# Editing an antibody against a TfoX N-terminal domain protein

The target is a TfoX N-terminal domain-containing protein from Micrococcales.

Target sequence: MTEPDPAELFEDVVEALTAQGARSGRMMGRPMLSIGGRMLACLDDGVLGVRLGAGSAEHTAALALPDSALFSPGRSRRQFRDWVALAPTAGEHWVPYAEAALRRLTA

Starting antibody Fv, with each chain numbered sequentially: VH: EVQLVESGGDLVKPGGSLKLSCAASGFTFSSYFMSWVRQTPDKRLEWVATIDNDGSNKYYPDSVKGRFTISRDNAKNTLYLQMSSLKSEDSAMYYCARLSDSFAFYFDYWGQGTLVTVSA VL: DIVMTQSPSSLTVTAGEKVTMSCTSSQSLLSLMHGEEALTWYQQKPGQPPKVLIYWADFRASGVPDRFTGSGSGTDFTLTISSVQAEDLAVYYCQNSINYSATFGGGTKLELK

The predicted pose of the binder on its target:
């Protein structure tokens, strides 16, 4: 078994989320998903950043996953409170959390 | 450790052309968007051009669009700015700048600049 | 284009004083895309290129002393130097960093004495 490929995992996220009305695109060269002009997820250096909202149950649960952390885009050290970075080893969680992010931004 | 070194600034007549170069080192050049930012004699800063990491997209303000072309050679770690139809208001110190790889569009490293003077 | 306005255009202070300077934008710099304030401050010392000081309105770049504090949101932003040092002699610029179309304020020149 090979290690999970982040690009292949992200393709699954794109397929699932665009079927639900999200748009795929790029933010400063990074593949990303948005809804209504708001970014909900992006692939950055092999991890999935998801916009779950600080204080939500999903944000708390995602941060408890192995190798997860608050998302810091690029080489920036500034963590985005509302975003969680998910590792490829948690690849089974990428689609469910991206869907949670979509629900929060369309609620 | 990040170094950006501009060259090619000169005195040119209105209507003339000039090509600037920027040699980059100390980082993975092909991973970053790159920009030119100029500082006019009155010390105002003005964004001039931005190019994507692989050169696929280029962005310009209206003041230079159609006259300036940004380009890059990732094999040589070099950024370029081809300027044509130069005007006196193009006189400035031209800085090579690295666009940050965060979601904010700021310039995290700047070179020392190369001086362009457009004068009859 | 987003117009960036800085005030005052210059300040003369003695070392150790607290200074504040203002930057306003013609449109909100709170990005709907990512939810963060896209305002950047630069310091330009005499004879040097600009150097990033603060980004995301309030986050100090690596190596920037604690005496520099950025604050504000929306259209109104402030840079504060809690106790000015001799090496802080510079022009300070704010920049709209919300998209590719970067625009800069006119600068605030800090002079000592």
């Amino acid at each position: 078994m090979t290690e999970p490929d982040p690009a292949e995992l992200f393709e699954d996220v794109v397929e699932a989320l665009t079927a639900q009305g999200a748009r795929s695109g790029r933010m400063m060269g990074r593949p990303m998903l948005s809804i209504g002009g708001r970014m909900l997820a992006c692939l950055d250096d092999g991890v999935l950043g998801v916009r779950l909202g600080a204080g939500s149950a999903e944000h708390t649960a995602a941060l408890a996953l192995p190798d997860s952390a608050l998302f810091s885009p690029g080489r920036s050290r500034r963590q985005f409170r509302d975003w969680v970075a998910l590792a490829p080893t948690a690849g089974e969680h990428w689609v469910p959390y991206a869907e949670a992010a979509l629900r929060r931004l369309t609620a | 450790e990040v170094q950006l070194v501009e060259s090619g600034g000169d005195l040119v007549k209105p209507g003339g052309s000039l090509k600037l170069s920027c040699a980059a080192s100390g980082f993975t050049f092909s991973s970053y968007f790159m920009s030119w930012v100029r500082q006019t004699p009155d010390k105002r800063l003005e964004w001039v051009a931005t190019i994507d990491n692989d050169g696929s997209n280029k962005y310009y303000p209206d003041s230079v669009k159609g006259r300036f072309t940004i380009s890059r050679d990732n094999a040589k770690n070099t950024l370029y700015l081809q300027m044509s139809s130069l005007k006196s208001e193009d006189s400035a110190m031209y800085y090579c700048a690295r666009l940050s790889d965060s979601f904010a569009f700021y310039f995290d490293y700047w070179g020392q600049g190369t001086l362009v003077t457009v004068s009859a | 284009d987003i117009v960036m306005t800085q005030s005052p255009s210059s300040l003369t202070v003695t070392a150790g004083e607290k200074v504040t300077m203002s930057c306003t934008s013609s449109q909100s710099l709170l990005s709907l895309m990512h939810g963060e304030e896209a305002l950047t401050w630069y310091q330009q010392k005499p004879g040097q290129p600009p150097k990033v000081l603060i980004y995301w309105a309030d986050f100090r770049a690596s190596g920037v002393p604690d005496r520099f504090t950025g604050s504000g949101s929306g259209t109104d932003f402030t840079l504060t130097i809690s106790s000015v040092q001799a090496e802080d002699l510079a022009v300070y610029y704010c920049q709209n960093s919300i998209n590719y179309s970067a625009t800069f304020g006119g600068g605030t020149k800090l002079e000592l004495k």

Every structure and effect described here comes from computational prediction, not from measurement.

Design 1. The edit is light-chain H34E, in CDR-L1, where the histidine lightly brushes target M27, R51, F80 and W83. When placed in the starting antibody, it is predicted to be very unfavorable to binding. The complex has no reliable modelled arrangement, so no new contacts can be described. Apart from R51, the target residues here are largely nonpolar and may suit a charged carboxylate poorly. The starting antibody remains the current lead.

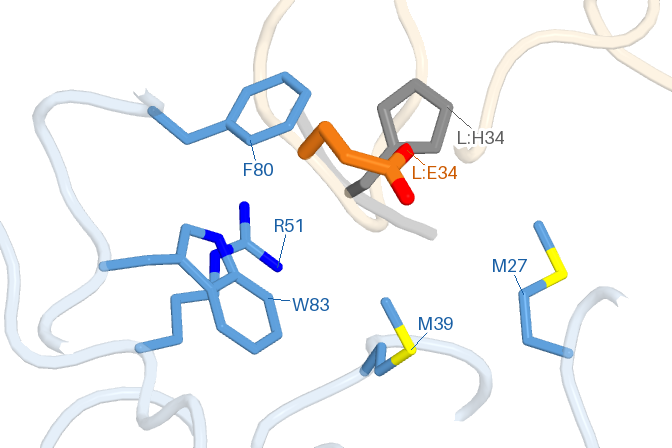
Light-chain H34E near target M27, M39, R51, F80 and W83, with the old side chain in gray, the new one in orange and target residues in blue. Each close-up shows one of several predicted models, with close polar atoms joined by dashes; the text goes by what most predictions agree on, which may be fewer bonds.

Design 2. Heavy-chain A104G removes a methyl group from CDR-H3, at a residue that only grazes target M28. Under this edit, predicted affinity moves upward. The glycine also just grazes M28, but light-chain L32 gains a backbone hydrogen bond to target R51. Glycine allows backbone angles that other residues resist, so it may help the loops settle against the target. This design becomes the current lead.

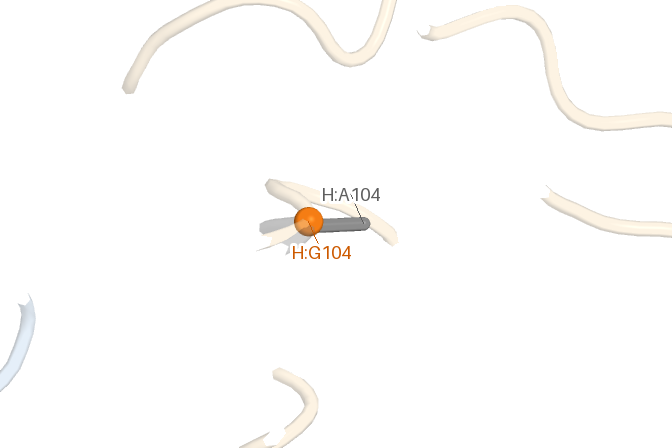
Heavy-chain A104G, with no target residue close enough to be drawn.

Design 3. Heavy-chain Y32F/F33A changes two neighbors in CDR-H1. In the current lead, Y32 has slight contact with target R75, and F33 rests against target M28. In this variant, the modelled bond with the target is weaker. F32 now packs against R75, while A33 makes no consistent contact. Removing an aromatic ring from the methionine is a plausible cost, although the two edits cannot be separated. Neither is kept.

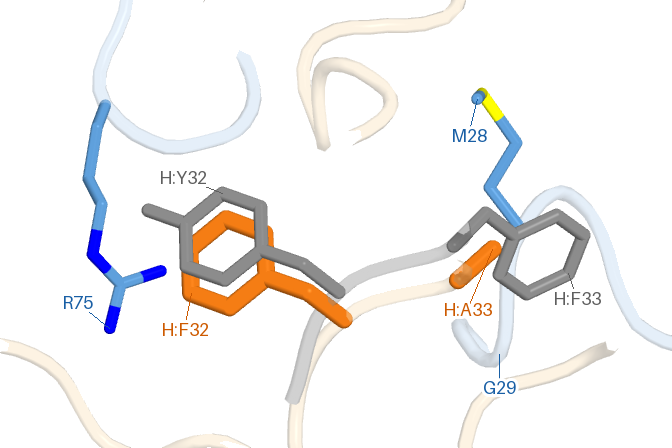
Heavy-chain Y32F/F33A beside target M28, G29 and R75.

Design 4. Light-chain Y55V replaces a framework tyrosine that just reaches target S76 and R78. It seems from the prediction that this edit, placed in the current lead, is favorable to binding. The valine has no lasting contact with the target, so contacts do not explain the gain. Perhaps the smaller side chain leaves more room for the target loop carrying those two residues. The current lead now holds heavy-chain A104G and light-chain Y55V.

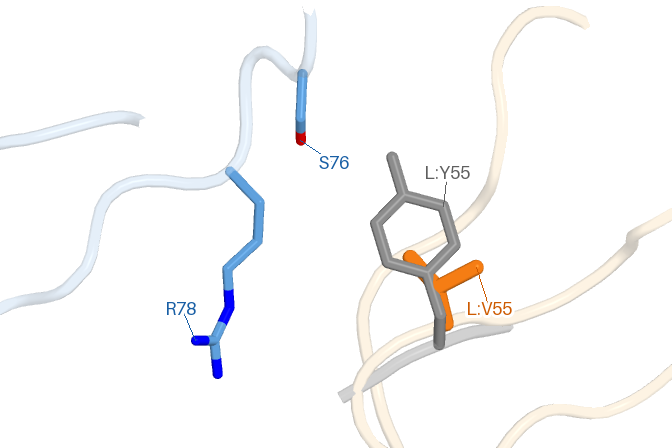
Light-chain Y55V near target S76 and R78.

Design 5. Heavy-chain F33W is paired with light-chain Y100F. F33 lies against target M28, whereas Y100, in CDR-L3, has no regular contact. Under these edits, computed affinity moves downward. W33 still meets M28, and F100 stays clear of the target. In the heavy chain, F103 gains packing with target R30, but F105 loses it with target M27. The larger indole may nudge CDR-H3, though the missing tyrosine hydroxyl could also matter. Both edits are dropped.

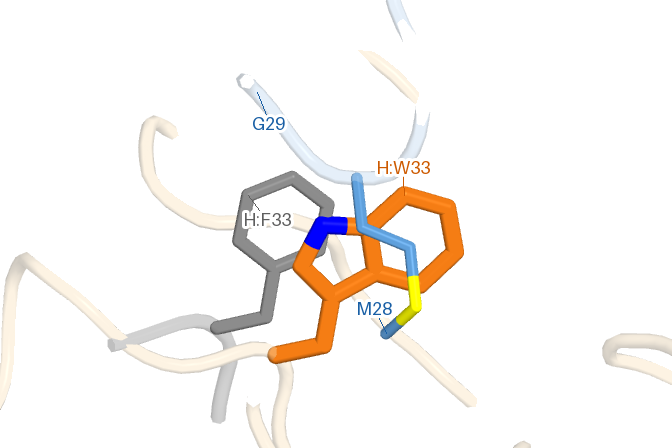
Heavy-chain F33W beside target M28 and G29.

Design 6. Heavy-chain F103H alters a CDR-H3 residue nestled among target M27, M39, C42, F71, P73 and F80. In this variant, the predicted bond is much weaker than in the current lead. The histidine keeps M27, C42, F71 and P73 but loses M39 and F80. Heavy-chain S102 gains hydrogen bonds to target S76, and light-chain H34 packs against M27, yet these do not compensate. The likely problem is polarity: imidazole nitrogens need hydrogen-bond partners, and this greasy pocket offers few. The edit is discarded.

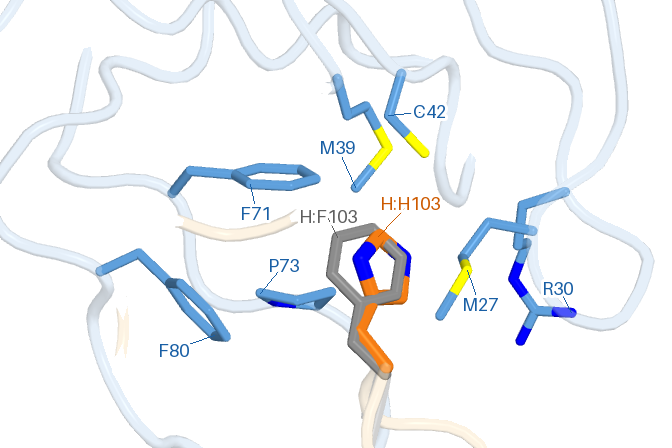
Heavy-chain F103H among target M27, R30, M39, C42, F71, P73 and F80.

Design 7. Heavy-chain S102F is combined with light-chain F59Q. S102, in CDR-H3, skims target P73, G74, S76 and F80, while F59, in CDR-L2, leans on target R77 and R78. Placed in the current lead, the pair appears very unfavorable to predicted binding, and no dependable arrangement of the complex emerges. A bulky ring at 102 might crowd the target loop, and glutamine at 59 gives up an aromatic face for the arginines. Either could be responsible, and neither is carried forward.

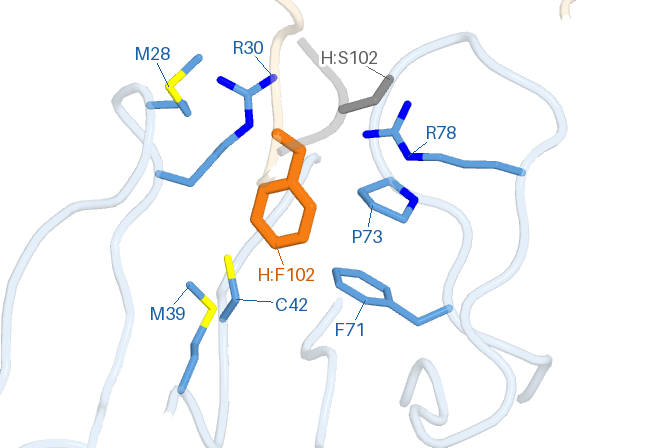
Heavy-chain S102F with target M28, R30, M39, C42, F71, P73 and R78.

Design 8. Heavy-chain F105V comes with light-chain H34D. F105, in CDR-H3, covers target M27 and M28, and H34 in the current lead packs against target F80. Under these edits, expected affinity moves downward. V105 barely reaches M28, and D34 only brushes target M39, R51 and W83. Heavy-chain F103 also loses M27, although light-chain W56 and Y100 pick up target S76 and M28, respectively. Thinner cover over the methionines may contribute, as may the acid at 34, which echoes design 1. The current lead stands.

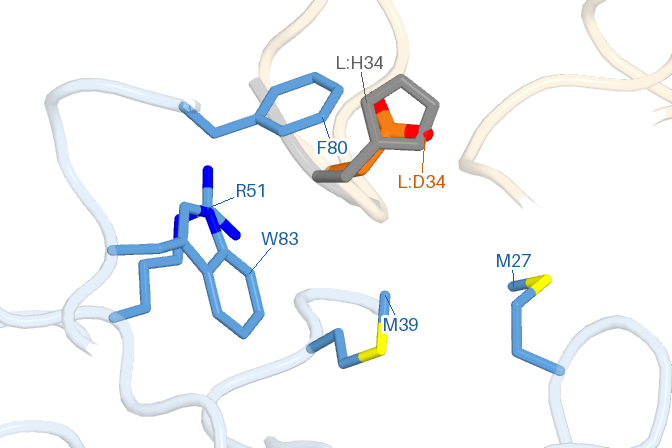
Light-chain H34D near target M27, M39, R51, F80 and W83.

Design 9. Heavy-chain G104D accompanies light-chain W56L. G104 grazes target M28, and W56, in CDR-L2, lies against target R78 and F80. In this variant, the computed bond is far weaker than in the current lead. Both new residues keep those partners, but light-chain M33 loses its packing with target G37, and light-chain F59 with target R77. Aspartate may restrict a loop that benefits from glycine, and leucine offers arginine no aromatic face. Their separate effects are unknown, and both are set aside.

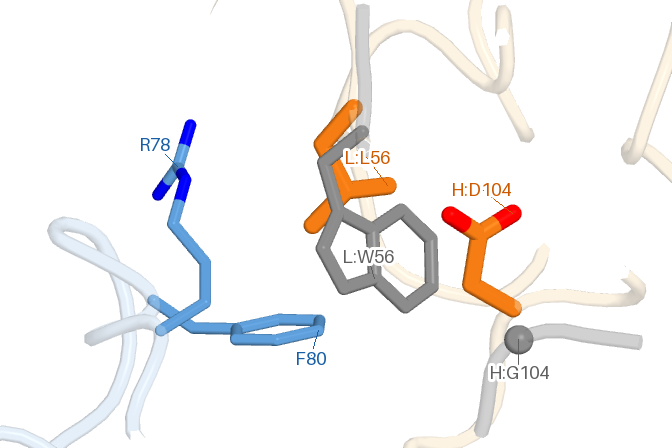
Light-chain W56L and heavy-chain G104D, with target R78 and F80.

Design 10. Heavy-chain S102A is joined by light-chain D58T. S102 lightly touches target P73, G74, S76 and F80, and D58, in CDR-L2, sits at the edge of target R78. It seems that this pair is highly unfavorable to modelled binding. A102 only brushes target R30, T58 has no stable contact, and heavy-chain D101 stops packing against target R75. Losing a hydroxyl beside the target loop, or a negative charge near its arginines, could account for the drop. The current lead is unchanged.

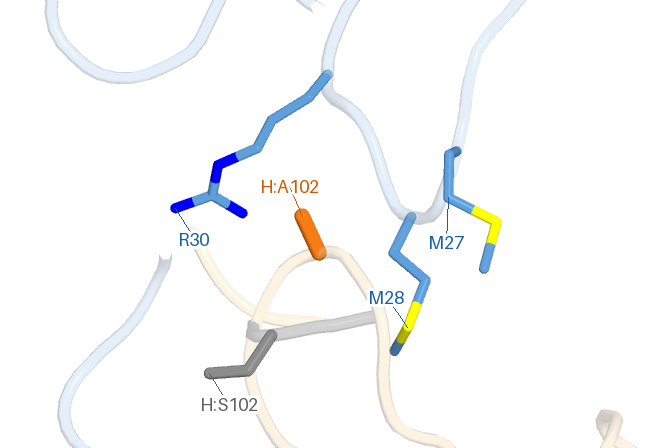
Heavy-chain S102A with target M27, M28 and R30, the old binder laid onto the new pose.

Design 11. Heavy-chain S102D/F103L edits adjacent CDR-H3 residues: the serine that skims target P73, G74, S76 and F80, and the phenylalanine in the hydrophobic pocket. Under these edits, predicted affinity moves upward. D102 packs against S76 and hydrogen-bonds to it, while L103 contacts target R30, P73 and F80. The gain comes even though light-chain F59 loses target R77 and heavy-chain R98 approaches the similarly charged R75. Aspartate probably suits this polar, arginine-rich loop, and leucine, unlike histidine, keeps 103 nonpolar. Neither edit can take sole credit, and both enter the current lead.

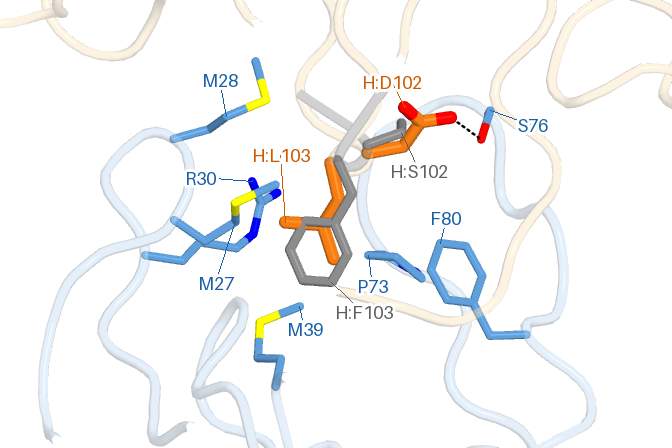
Heavy-chain S102D/F103L with target M27, M28, R30, M39, P73, S76 and F80.

Design 12. Heavy-chain D102I replaces the aspartate that hydrogen-bonds to target S76. In this variant, the expected bond with the target is much weaker than in the current lead. The isoleucine leaves S76 and lies against target R30, D44, P73 and G74. Heavy-chain L103 loses R30, while heavy-chain D101 gains a salt bridge with target R75. A branched, nonpolar side chain probably fits badly among these charged residues and backbone groups, so touching more residues does not help. D102 stays.

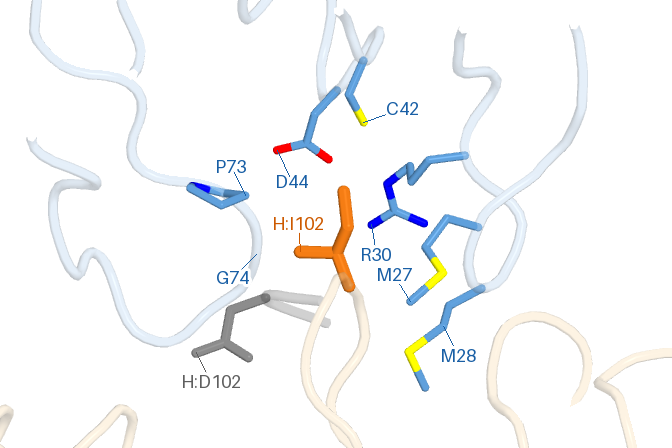
Heavy-chain D102I with target M27, M28, R30, C42, D44, P73 and G74.

Design 13. Light-chain L32D changes a CDR-L1 residue whose backbone hydrogen-bonds to target R51. Placed in the current lead, it seems essentially inconsequential for predicted binding. The aspartate makes the same hydrogen bond. Because that contact uses the main chain, the side chain probably has some freedom to vary. The edit is not adopted.

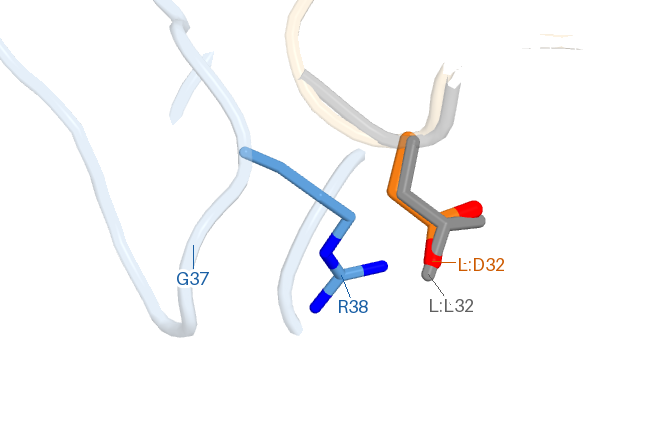
Light-chain L32D near target G37 and R38.

Design 14. Heavy-chain D101S alters a CDR-H3 residue that packs against target G74 and R75, hydrogen-bonds to the R75 backbone, and uses its own backbone to bond with target R30. Under this edit, computed affinity hardly moves. The serine keeps the R30 bond and forms one to the G74 backbone. Heavy-chain D102 loses target S76, but heavy-chain R98 no longer sits close to R75, and light-chain H34 and F59 regain target F80 and R77, respectively. These changes may roughly cancel. The current lead keeps D101.

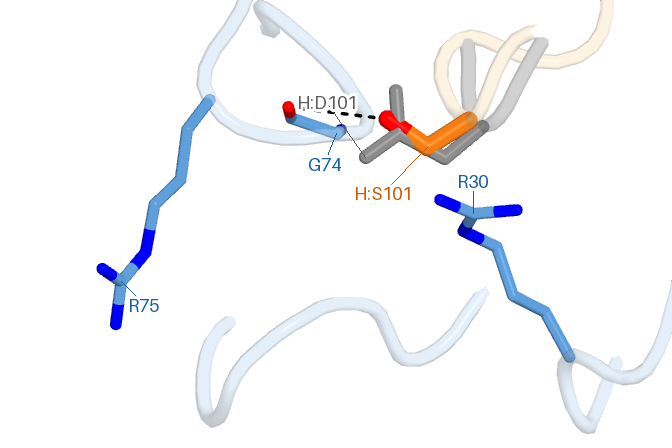
Heavy-chain D101S beside target R30, G74 and R75.

Design 15. Heavy-chain D102N swaps the aspartate at target S76 for its neutral amide. In this variant, the modelled bond is about as strong as in the current lead. Asparagine preserves the S76 contacts and adds packing with target P73. Light-chain H34 meets target F80, and heavy-chain R98 is no longer close to target R75. Read alongside D102I, this suggests that a compact polar side chain matters more here than negative charge. The current lead is retained.

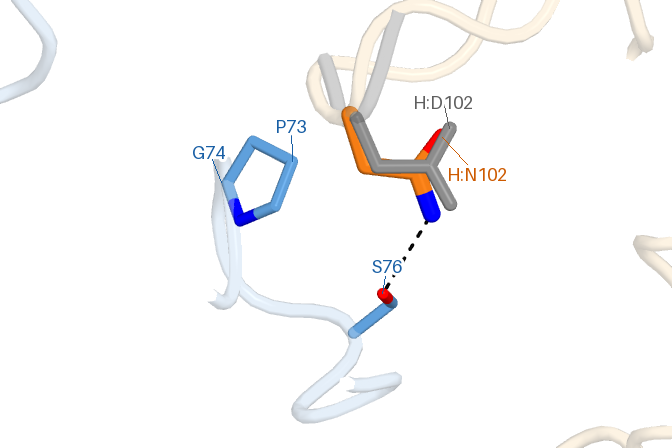
Heavy-chain D102N beside target P73, G74 and S76.

Design 16. Light-chain L32W/H34T changes two CDR-L1 residues that make backbone hydrogen bonds in the current lead, L32 to target R51 and H34 to target W83. The prediction suggests that this pair is unfavorable to binding. Both bonds survive, W32 adds packing with target G37 and R38, and T34 adds target F80. The contacts therefore do not explain the loss, which may reflect strain in the loop from either edit. Neither is kept.

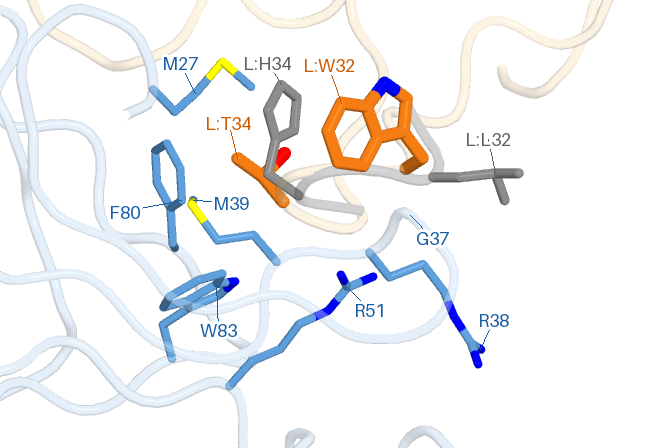
Light-chain L32W/H34T with target M27, G37, R38, M39, R51, F80 and W83.

The best overall is design 11, which carries heavy-chain S102D/F103L/A104G and light-chain Y55V. It is predicted to bind far better than the starting antibody, with a confidently modelled interface.

Final sequence: VH: EVQLVESGGDLVKPGGSLKLSCAASGFTFSSYFMSWVRQTPDKRLEWVATIDNDGSNKYYPDSVKGRFTISRDNAKNTLYLQMSSLKSEDSAMYYCARLSDDLGFYFDYWGQGTLVTVSA VL: DIVMTQSPSSLTVTAGEKVTMSCTSSQSLLSLMHGEEALTWYQQKPGQPPKVLIVWADFRASGVPDRFTGSGSGTDFTLTISSVQAEDLAVYYCQNSINYSATFGGGTKLELK

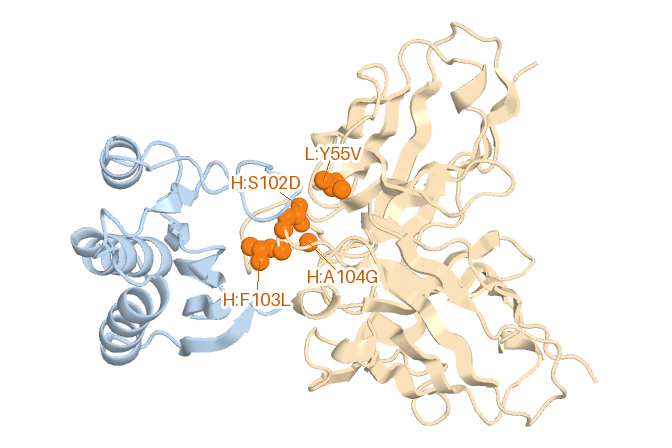
The whole final complex, with the target in pale blue, the binder in pale orange and the side chains that differ from the start as orange spheres.

Against this target, the predictions favor nonpolar cover for M27, M28, P73 and F80, and small polar groups along the G74 to S76 loop. In the heavy chain, that means F33, L99 and F105 over the methionines, a hydrophobic residue at 103 and glycine at 104. Position 102 suits aspartate or asparagine, and 101 accepts aspartate or serine.

In the light chain, the predictions favor keeping CDR-L1's backbone hydrogen bonds to target M39, R51 and W83, with M33 packed against the target and histidine at 34. Target R78 is met by a salt bridge from E36 and by the aromatic rings of W56 and F59, while valine is preferred to tyrosine at 55.

The clearest things to avoid, by these predictions, are histidine at heavy-chain 103, isoleucine at heavy-chain 102 and glutamate at light-chain 34. Removing the aromatic rings at heavy-chain 33 and 105 or light-chain 56 and 59 also looks risky, although that evidence comes only from paired edits.